An asparagine on a helix of Coenzyme PQQ synthesis protein D (PqqD), from Clostridia, sits at the heart of this binding site, with an aspartate a turn away and an exposed strand nearby. The binder is a 123-residue nanobody. All structures and binding effects described here are computed estimates, and only experiments could confirm them.

Target sequence: MKLKKEFLCHTTDQEAMLVPTGRAGFAGLVRGNKTLGIILNLLEKETTEAEIIAAMKARFDAPEEVLARDVRTALQNLRDVGALAE

Starting nanobody: QVQLQESGGGLVQAGGSLRVSCAASGRTFSNYRMAWFRQAPGKEREFLAAMLSPLMTVYGDSVRGRFTISRDYAKNSVDLQLDGLRPEDTAVYYCAAQPKSFKTLRRENFKYWGQGTQVTVSS

Computed backbone of the complex, before any changes:
Amino acid sequence: MKLKKEFLCHTTDQEAMLVPTGRAGFAGLVRGNKTLGIILNLLEKETTEAEIIAAMKARFDAPEEVLARDVRTALQNLRDVGALAE
Amino acid sequence: QVQLQESGGGLVQAGGSLRVSCAASGRTFSNYRMAWFRQAPGKEREFLAAMLSPLMTVYGDSVRGRFTISRDYAKNSVDLQLDGLRPEDTAVYYCAAQPKSFKTLRRENFKYWGQGTQVTVSS
């Protein structure tokens, strides 16, 4: 899975932004927190849910089940707006 | 079974700010996505913002960074902060809800609507 090339990703230390270009399933701007931003950066290349969870575990001092839930939620939200290529 | 009630509308000067709130009944937030729309005189209802999850929000094209959607857990509400208001932002602002199983944020997919709150921006 990876981010579709039709979506421009911009991240900072505190937040994330996705901007659809050309034809998107919806017109609008996606905004998210730092956690979403890290996940978006990992999705710049082909990856898996398991690899994303592992990368989050290496970066955050949080229970694995919390990180896994956040990753799963983010991936589903990205599917809902049509931003995820699988 | 979903009951939505908006509040916080009023008259504000151009350049000003206003916060509108949407109180929702009981278990609404666990099963539904919440969104804000508006309708100006003579125009169709326009999507402004939705909360997909605590991680991710979506904004319509007309917002251009001036509005912020947020959840207030203490009040059990979804709020829309309106900044940099202009006379063309004058409209009735509506809270709406759709089941989380829906895949799009189109107006026709929102089944529950509040009564609306009037926001009037003077020059």

Numbering runs sequentially along each chain and follows no antibody scheme. The asparagine is the target's Asn77, which meets Leu52, Ser53 and Met56 of the nanobody's CDR2. The same loop pairs its backbone with the target's at Leu29, Arg31 and Asn33, while Arg33 of CDR1 forms a salt bridge with the target's Asp80. Each step makes substitutions in the working design, meaning the best so far, and is judged against it.

Step 1, M56L, leaves predicted affinity about where it was. In CDR2, Met56 lies against the target's Val30, Leu36, Asn77 and Leu78, a largely hydrophobic patch between strand and helices. Leucine loses Leu78 but keeps the rest, which seems to be enough. The working design retains methionine.

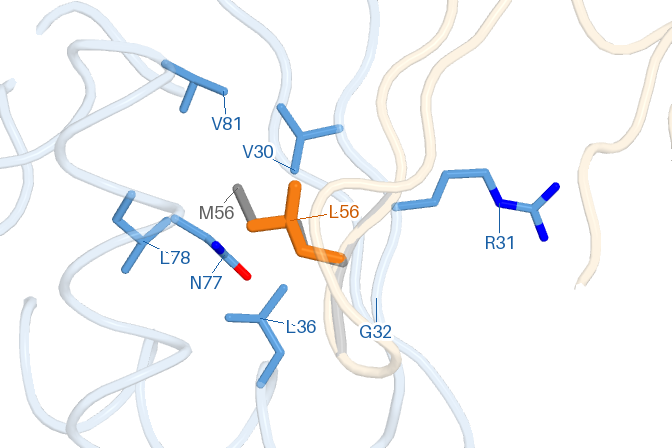
M56L beside target Val30, Leu36, Asn77 and Leu78, with the old side chain gray, the new one orange and the target's residues blue. The close-ups each come from a single predicted structure, whose polar contacts are dashed; the text follows the consensus of the predictions, so the two can differ.

With L55S/T57Y/Y59P in step 2, predicted binding is far weaker. These CDR2 positions supply the backbone hydrogen bonds to the target's Asn33, Arg31 and Leu29, respectively, and the variant has no reliable placement on the target. Proline lacks the amide hydrogen used in strand pairing, and serine gives up leucine's hydrophobic bulk. Either could matter, but no single substitution can be blamed.

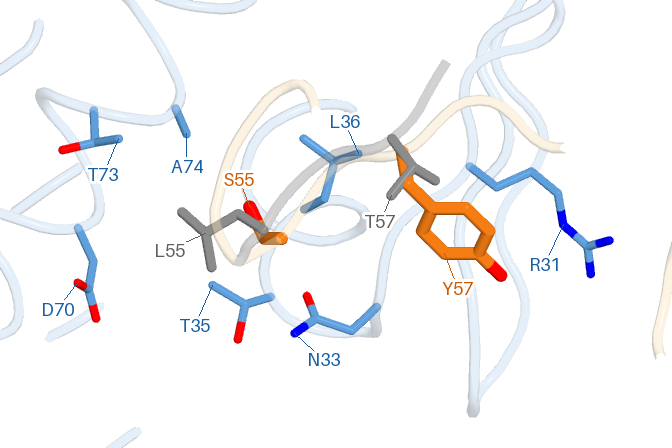
L55S and T57Y, with target Arg31, Asn33, Thr35 and Ala74.

Step 3 makes L55M, and predicted affinity rises. Like leucine, methionine holds the backbone hydrogen bond to the target's Asn33 and rests against Thr35, Asp70, Thr73 and Ala74. It also packs against Asn33, suggesting that a longer, more flexible side chain follows this surface more closely. Met55 joins the working design.

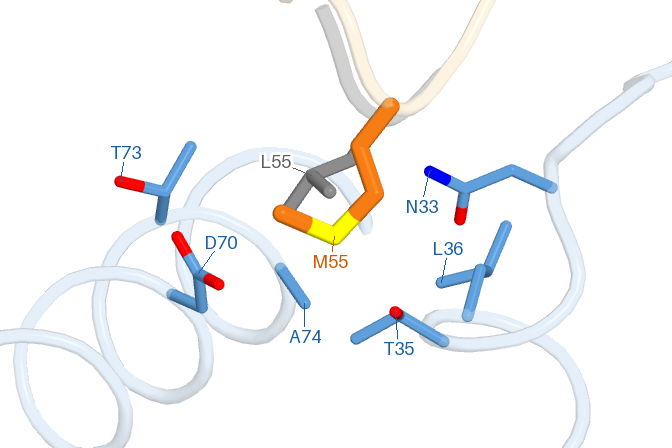
L55M among target Asn33, Thr35, Asp70, Thr73 and Ala74.

M56L returns in step 4, now beside Met55, and predicted binding is essentially unchanged. Leucine again touches the target's Val30, Leu36 and Asn77 while falling short of Leu78. The patch appears to accept either hydrophobic side chain, and Met56 stays.

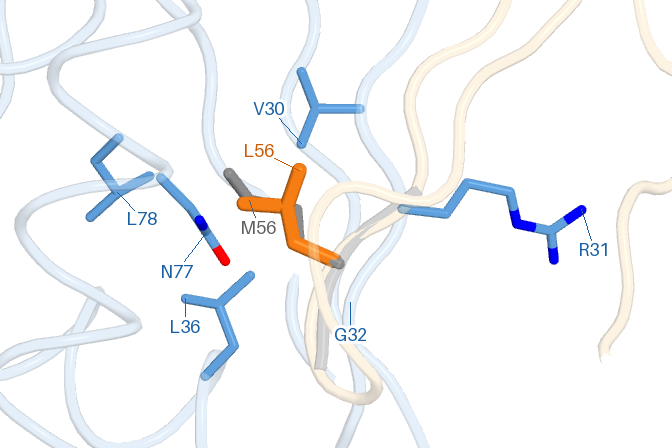
M56L with target Val30, Leu36, Asn77 and Leu78.

In step 5, S53R/P54T/K103R makes predicted affinity fall sharply. Beforehand, Ser53 donates or accepts a hydrogen bond at the target's Asn77, while Pro54 in CDR2 and Lys103 in CDR3 only graze the target's Asn33 and Asp80, respectively. Afterward the complex is too uncertain to read. Crowding by a large arginine in place of serine is plausible, though this step does not isolate it.

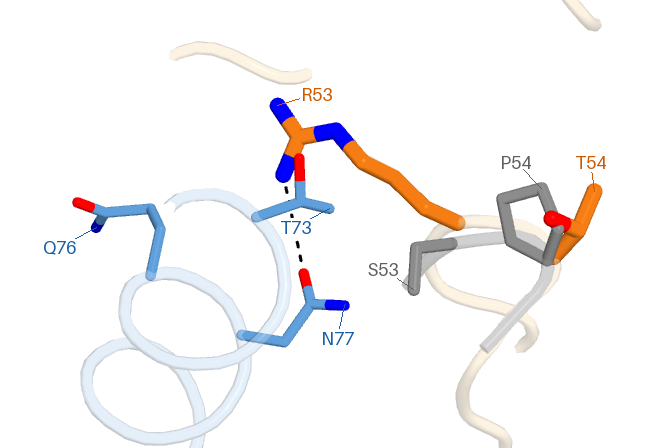
S53R and P54T near target Thr73, Gln76 and Asn77.

K103H, step 6, has no appreciable effect on predicted binding. Where lysine brushes the target's Asp80, histidine packs against it and forms a hydrogen bond. The closer contact brings no evident gain, perhaps because it comes at the cost of a positive charge near the aspartate. The working design keeps Lys103.

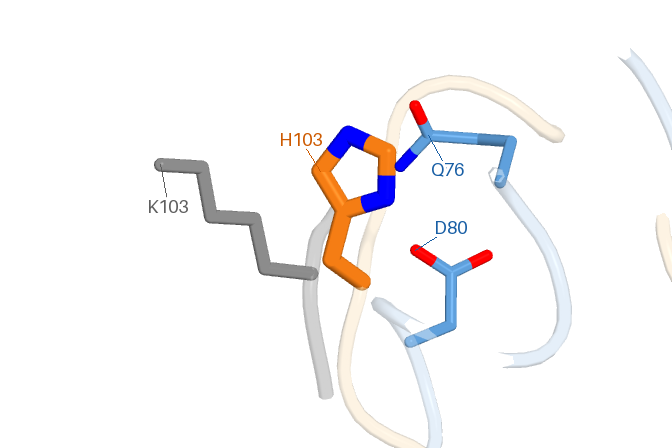
K103H beside target Gln76 and Asp80.

Step 7 combines R33Y/M55H/M56N, and predicted binding is much weaker. The substitutions remove the salt bridge to the target's Asp80 and put polar side chains in place of both CDR2 methionines. No dependable bound arrangement emerges. Asparagine would seem a poor partner for the target's Val30, Leu36 and Leu78, but the individual effects cannot be separated here.

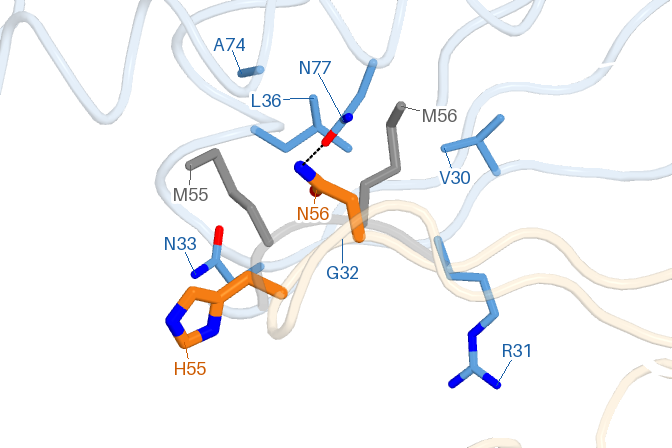
M55H and M56N with target Val30, Asn33, Leu36, Ala74 and Asn77.

After V58A in step 8, predicted affinity falls steeply. Val58 of CDR2 leans on the target's Phe26, whereas alanine makes only glancing contact with Phe26, Leu29 and Val30. Farther along the loop, Met55 loses its packing against the target's Asn33 and Thr73. Valine's branched side chain, which suits an extended backbone, may therefore help seat the whole segment. It is retained.

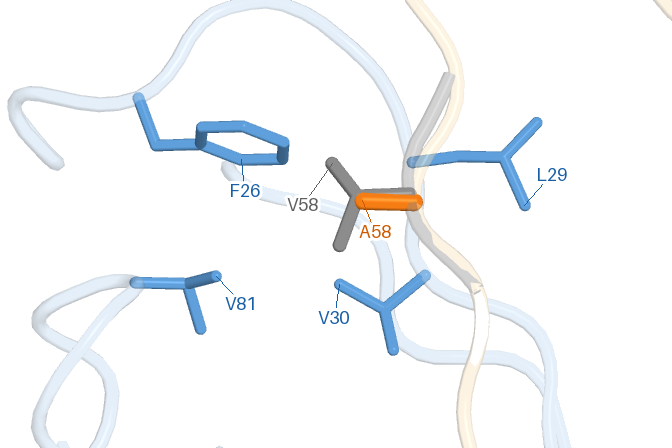
V58A near target Phe26, Leu29, Val30 and Val81.

Step 9 tests R33Y alone, and predicted binding is stronger. This CDR1 position trades its salt bridge with the target's Asp80 for hydrogen bonds to both Asn77 and Asp80, along with packing against Asp80. In CDR3, Leu105 also gains a backbone hydrogen bond to that aspartate. A rigid ring tipped with a hydroxyl seems to suit this helix better than a flexible positive charge. Tyr33 is carried forward, and the result points to the methionine replacements as the likelier trouble in step 7.

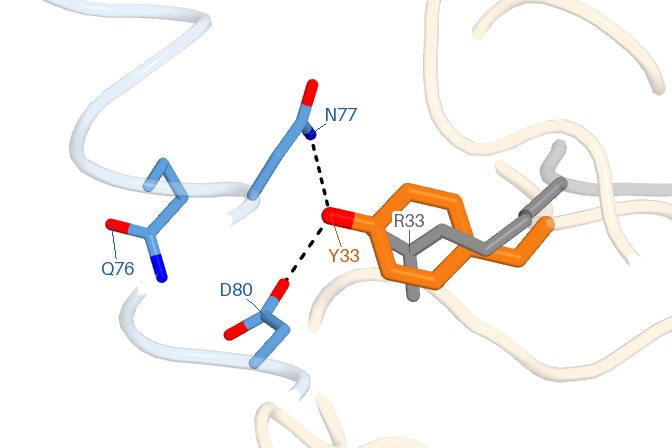
R33Y facing target Gln76, Asn77 and Asp80.

S53L/M55N/V58W, in step 10, brings a large fall in predicted affinity. Leucine cannot reproduce serine's side-chain hydrogen bonding near the target's Asn77, asparagine is shorter and more polar than Met55, and tryptophan is far bulkier than Val58. With no trustworthy structure for the variant, all remain possible causes, and none is kept.

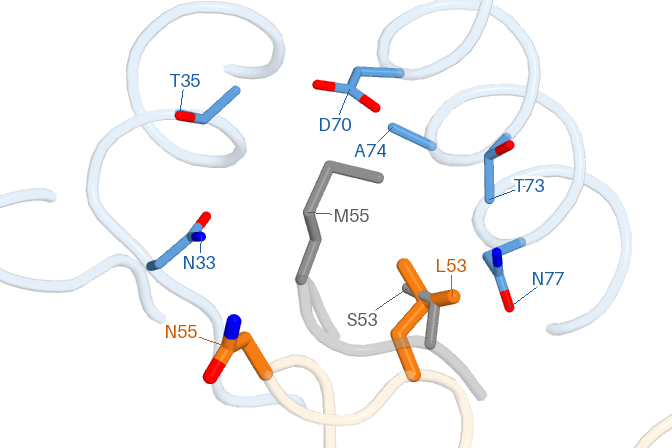
M55N and S53L with target Asn33, Thr35, Thr73, Ala74 and Asn77.

Step 11 is L52R, and predicted binding is far weaker. Leu52 of CDR2 rests against the target's Asn77, and with arginine there the nanobody can no longer be placed with confidence. This loss belongs to one substitution. A long, charged side chain probably cannot be accommodated so close to the helix.

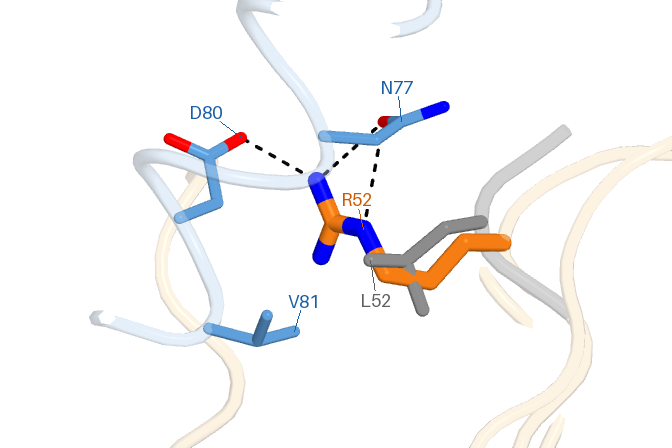
L52R near target Asn77, Asp80 and Val81.

With P54D/M56L/K103H in step 12, predicted affinity rises. Asp54, like proline, only skims the target's Asn33. Leu56 covers the target's Val30, Leu36, Asn77 and Leu78, dropping a contact with Val81 that methionine makes in this background. His103 replaces lysine's faint contact with the target's Asp80 by a hydrogen bond to Gln76. Elsewhere, framework residues Phe37 and Phe47 gain packing against the target's Phe26 and Ala27, respectively, while Thr57 loses its side-chain hydrogen bond to the backbone of the target's Arg31.

All three substitutions enter the working design. M56L and K103H were each neutral before Tyr33 arrived, and P54D has no test of its own, so the credit goes to the combination.

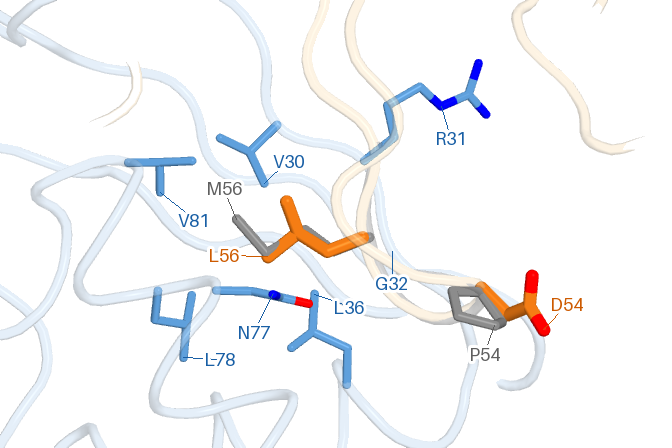
M56L and P54D with target Val30, Leu36, Asn77, Leu78 and Val81.

Step 13, T57F/Y59M/R107V, leaves predicted binding much weaker. Phe57 keeps the backbone bond to the target's Arg31 and adds packing there. Met59 still pairs with the target's Leu29, but loses tyrosine's backbone bond to Gly28 and its contact with Arg31. In CDR3, Arg107 lies against the target's Phe26, whereas valine finds no lasting partner. Although Val58 picks up the target's Gly28, both it and Phe47 leave Ala27, and Met55 leaves the target's Thr35. The pattern suggests a looser hold around the target's Phe26 loop, without singling out a substitution.

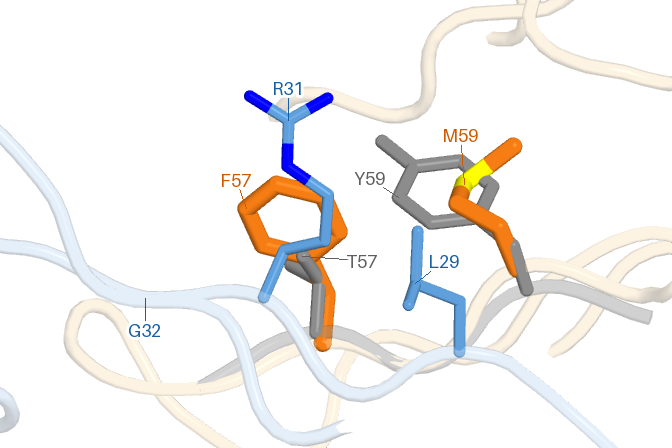
Y59M and T57F along target Leu29, Arg31 and Gly32.

For S53H/T57W/L105I in step 14, predicted affinity falls a long way. The original residues hold separate parts of the target: Ser53 bonds to Asn77, Thr57 pairs with Arg31, and Leu105 touches Phe26 while bonding to the backbone of Asp80. The variant yields no credible complex. Larger rings in CDR2 or altered branching in CDR3 could disturb the fit, but there are no new contacts to decide between them.

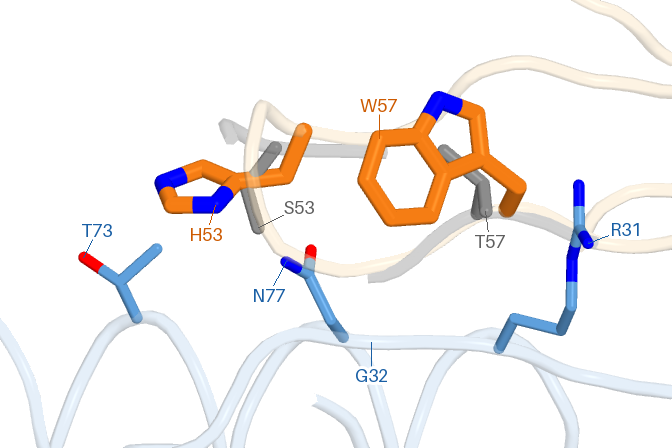
T57W and S53H with target Arg31, Gly32, Thr73 and Asn77.

Step 15 makes L52M, and predicted affinity holds about level. Methionine preserves the contact with the target's Asn77 and extends to Val81. Meanwhile Phe47 and Val58 lose the target's Ala27, and Tyr59 loses its backbone bond to the target's Gly28. The gain and losses may offset each other, and Leu52 stays.

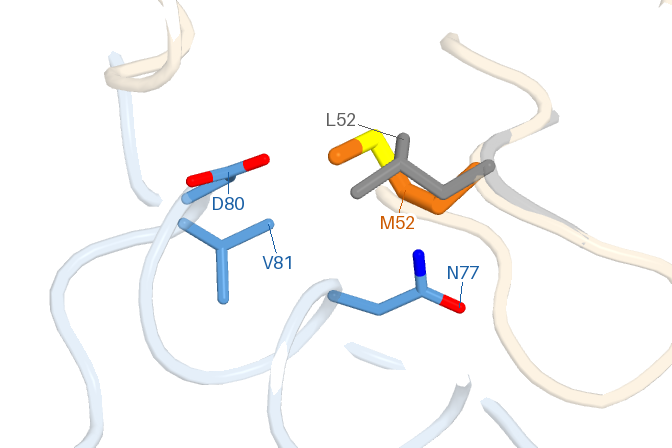
L52M beside target Asn77, Asp80 and Val81.

L52V, step 16, gives weaker predicted binding. Valine still touches the target's Asn77, but Tyr33 loses its hydrogen bond to that residue, and Phe47 and Met55 part from the target's Ala27 and Thr73, respectively. Taken with the arginine and methionine variants, this suggests that position 52 needs an uncharged side chain with about leucine's reach.

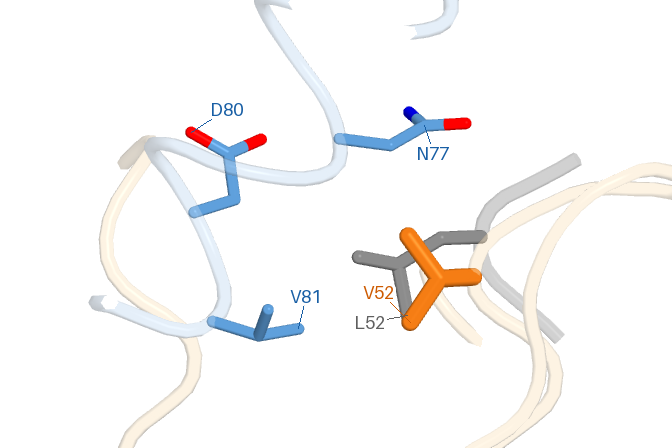
L52V with target Asn77, Asp80 and Val81.

In step 17, T104K leaves predicted binding much the same. Threonine and lysine at this CDR3 position both make only marginal contact with the target's Asp80, so the added charge finds no salt bridge. Phe47 loses its contact with the target's Ala27 at no clear cost. The substitution is not adopted.

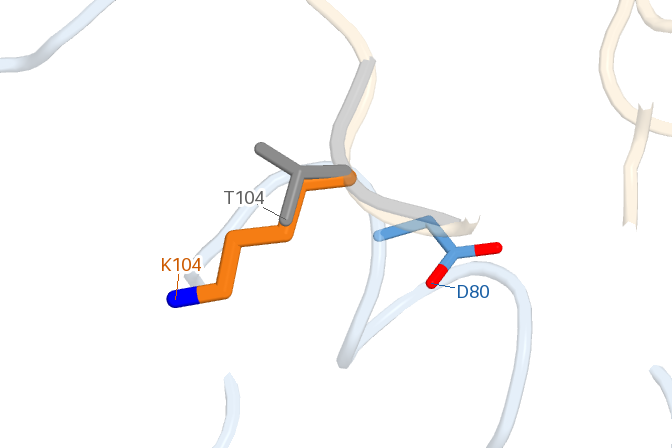
T104K near target Asp80.

The best design overall is the working design from step 12, which carries R33Y/P54D/L55M/M56L/K103H. Its predicted binding is far stronger than that of the starting nanobody, and its interface is modelled with confidence.

Final nanobody: QVQLQESGGGLVQAGGSLRVSCAASGRTFSNYYMAWFRQAPGKEREFLAAMLSDMLTVYGDSVRGRFTISRDYAKNSVDLQLDGLRPEDTAVYYCAAQPKSFHTLRRENFKYWGQGTQVTVSS

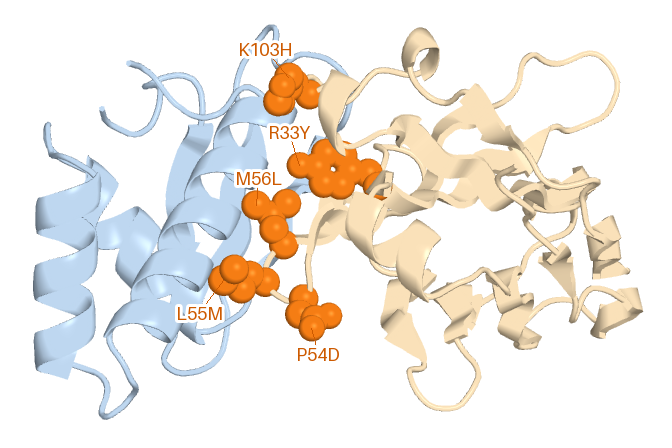
The whole final complex, with the target pale blue, the nanobody pale orange and the side chains that differ from the start shown as orange spheres.

The predictions favor a binder that lays CDR2 along the target's strand, with positions 55, 57 and 59 making backbone hydrogen bonds to the stretch from Gly28 to Asn33. Threonine at 57 and tyrosine at 59 serve there, though their replacements are tested only in groups. Hydrophobic side chains of moderate size support this pairing: methionine at 55, leucine or methionine at 52 and 56, and valine at 58. Against the target's helix, the favored partners are uncharged hydrogen bonders, with Tyr33 spanning Asn77 and Asp80 and a small Ser53 meeting Asn77. His103 reaches the target's Gln76, but is part of a gain only alongside Asp54 and Leu56. The nanobody's Phe37, Phe47, Leu105 and Arg107 complete the interface around the target's Phe26.

The predictions most clearly disfavor arginine or valine at binder position 52 and alanine at 58. With less certainty, since the evidence comes from combined substitutions, they also disfavor bulky residues at 53 and 57, polar residues at 55 and 56, and proline in the paired strand. Positive charge near the target's Asp80 shows no advantage in itself, and the modelled interface does better with a tyrosine that both packs and hydrogen bonds there.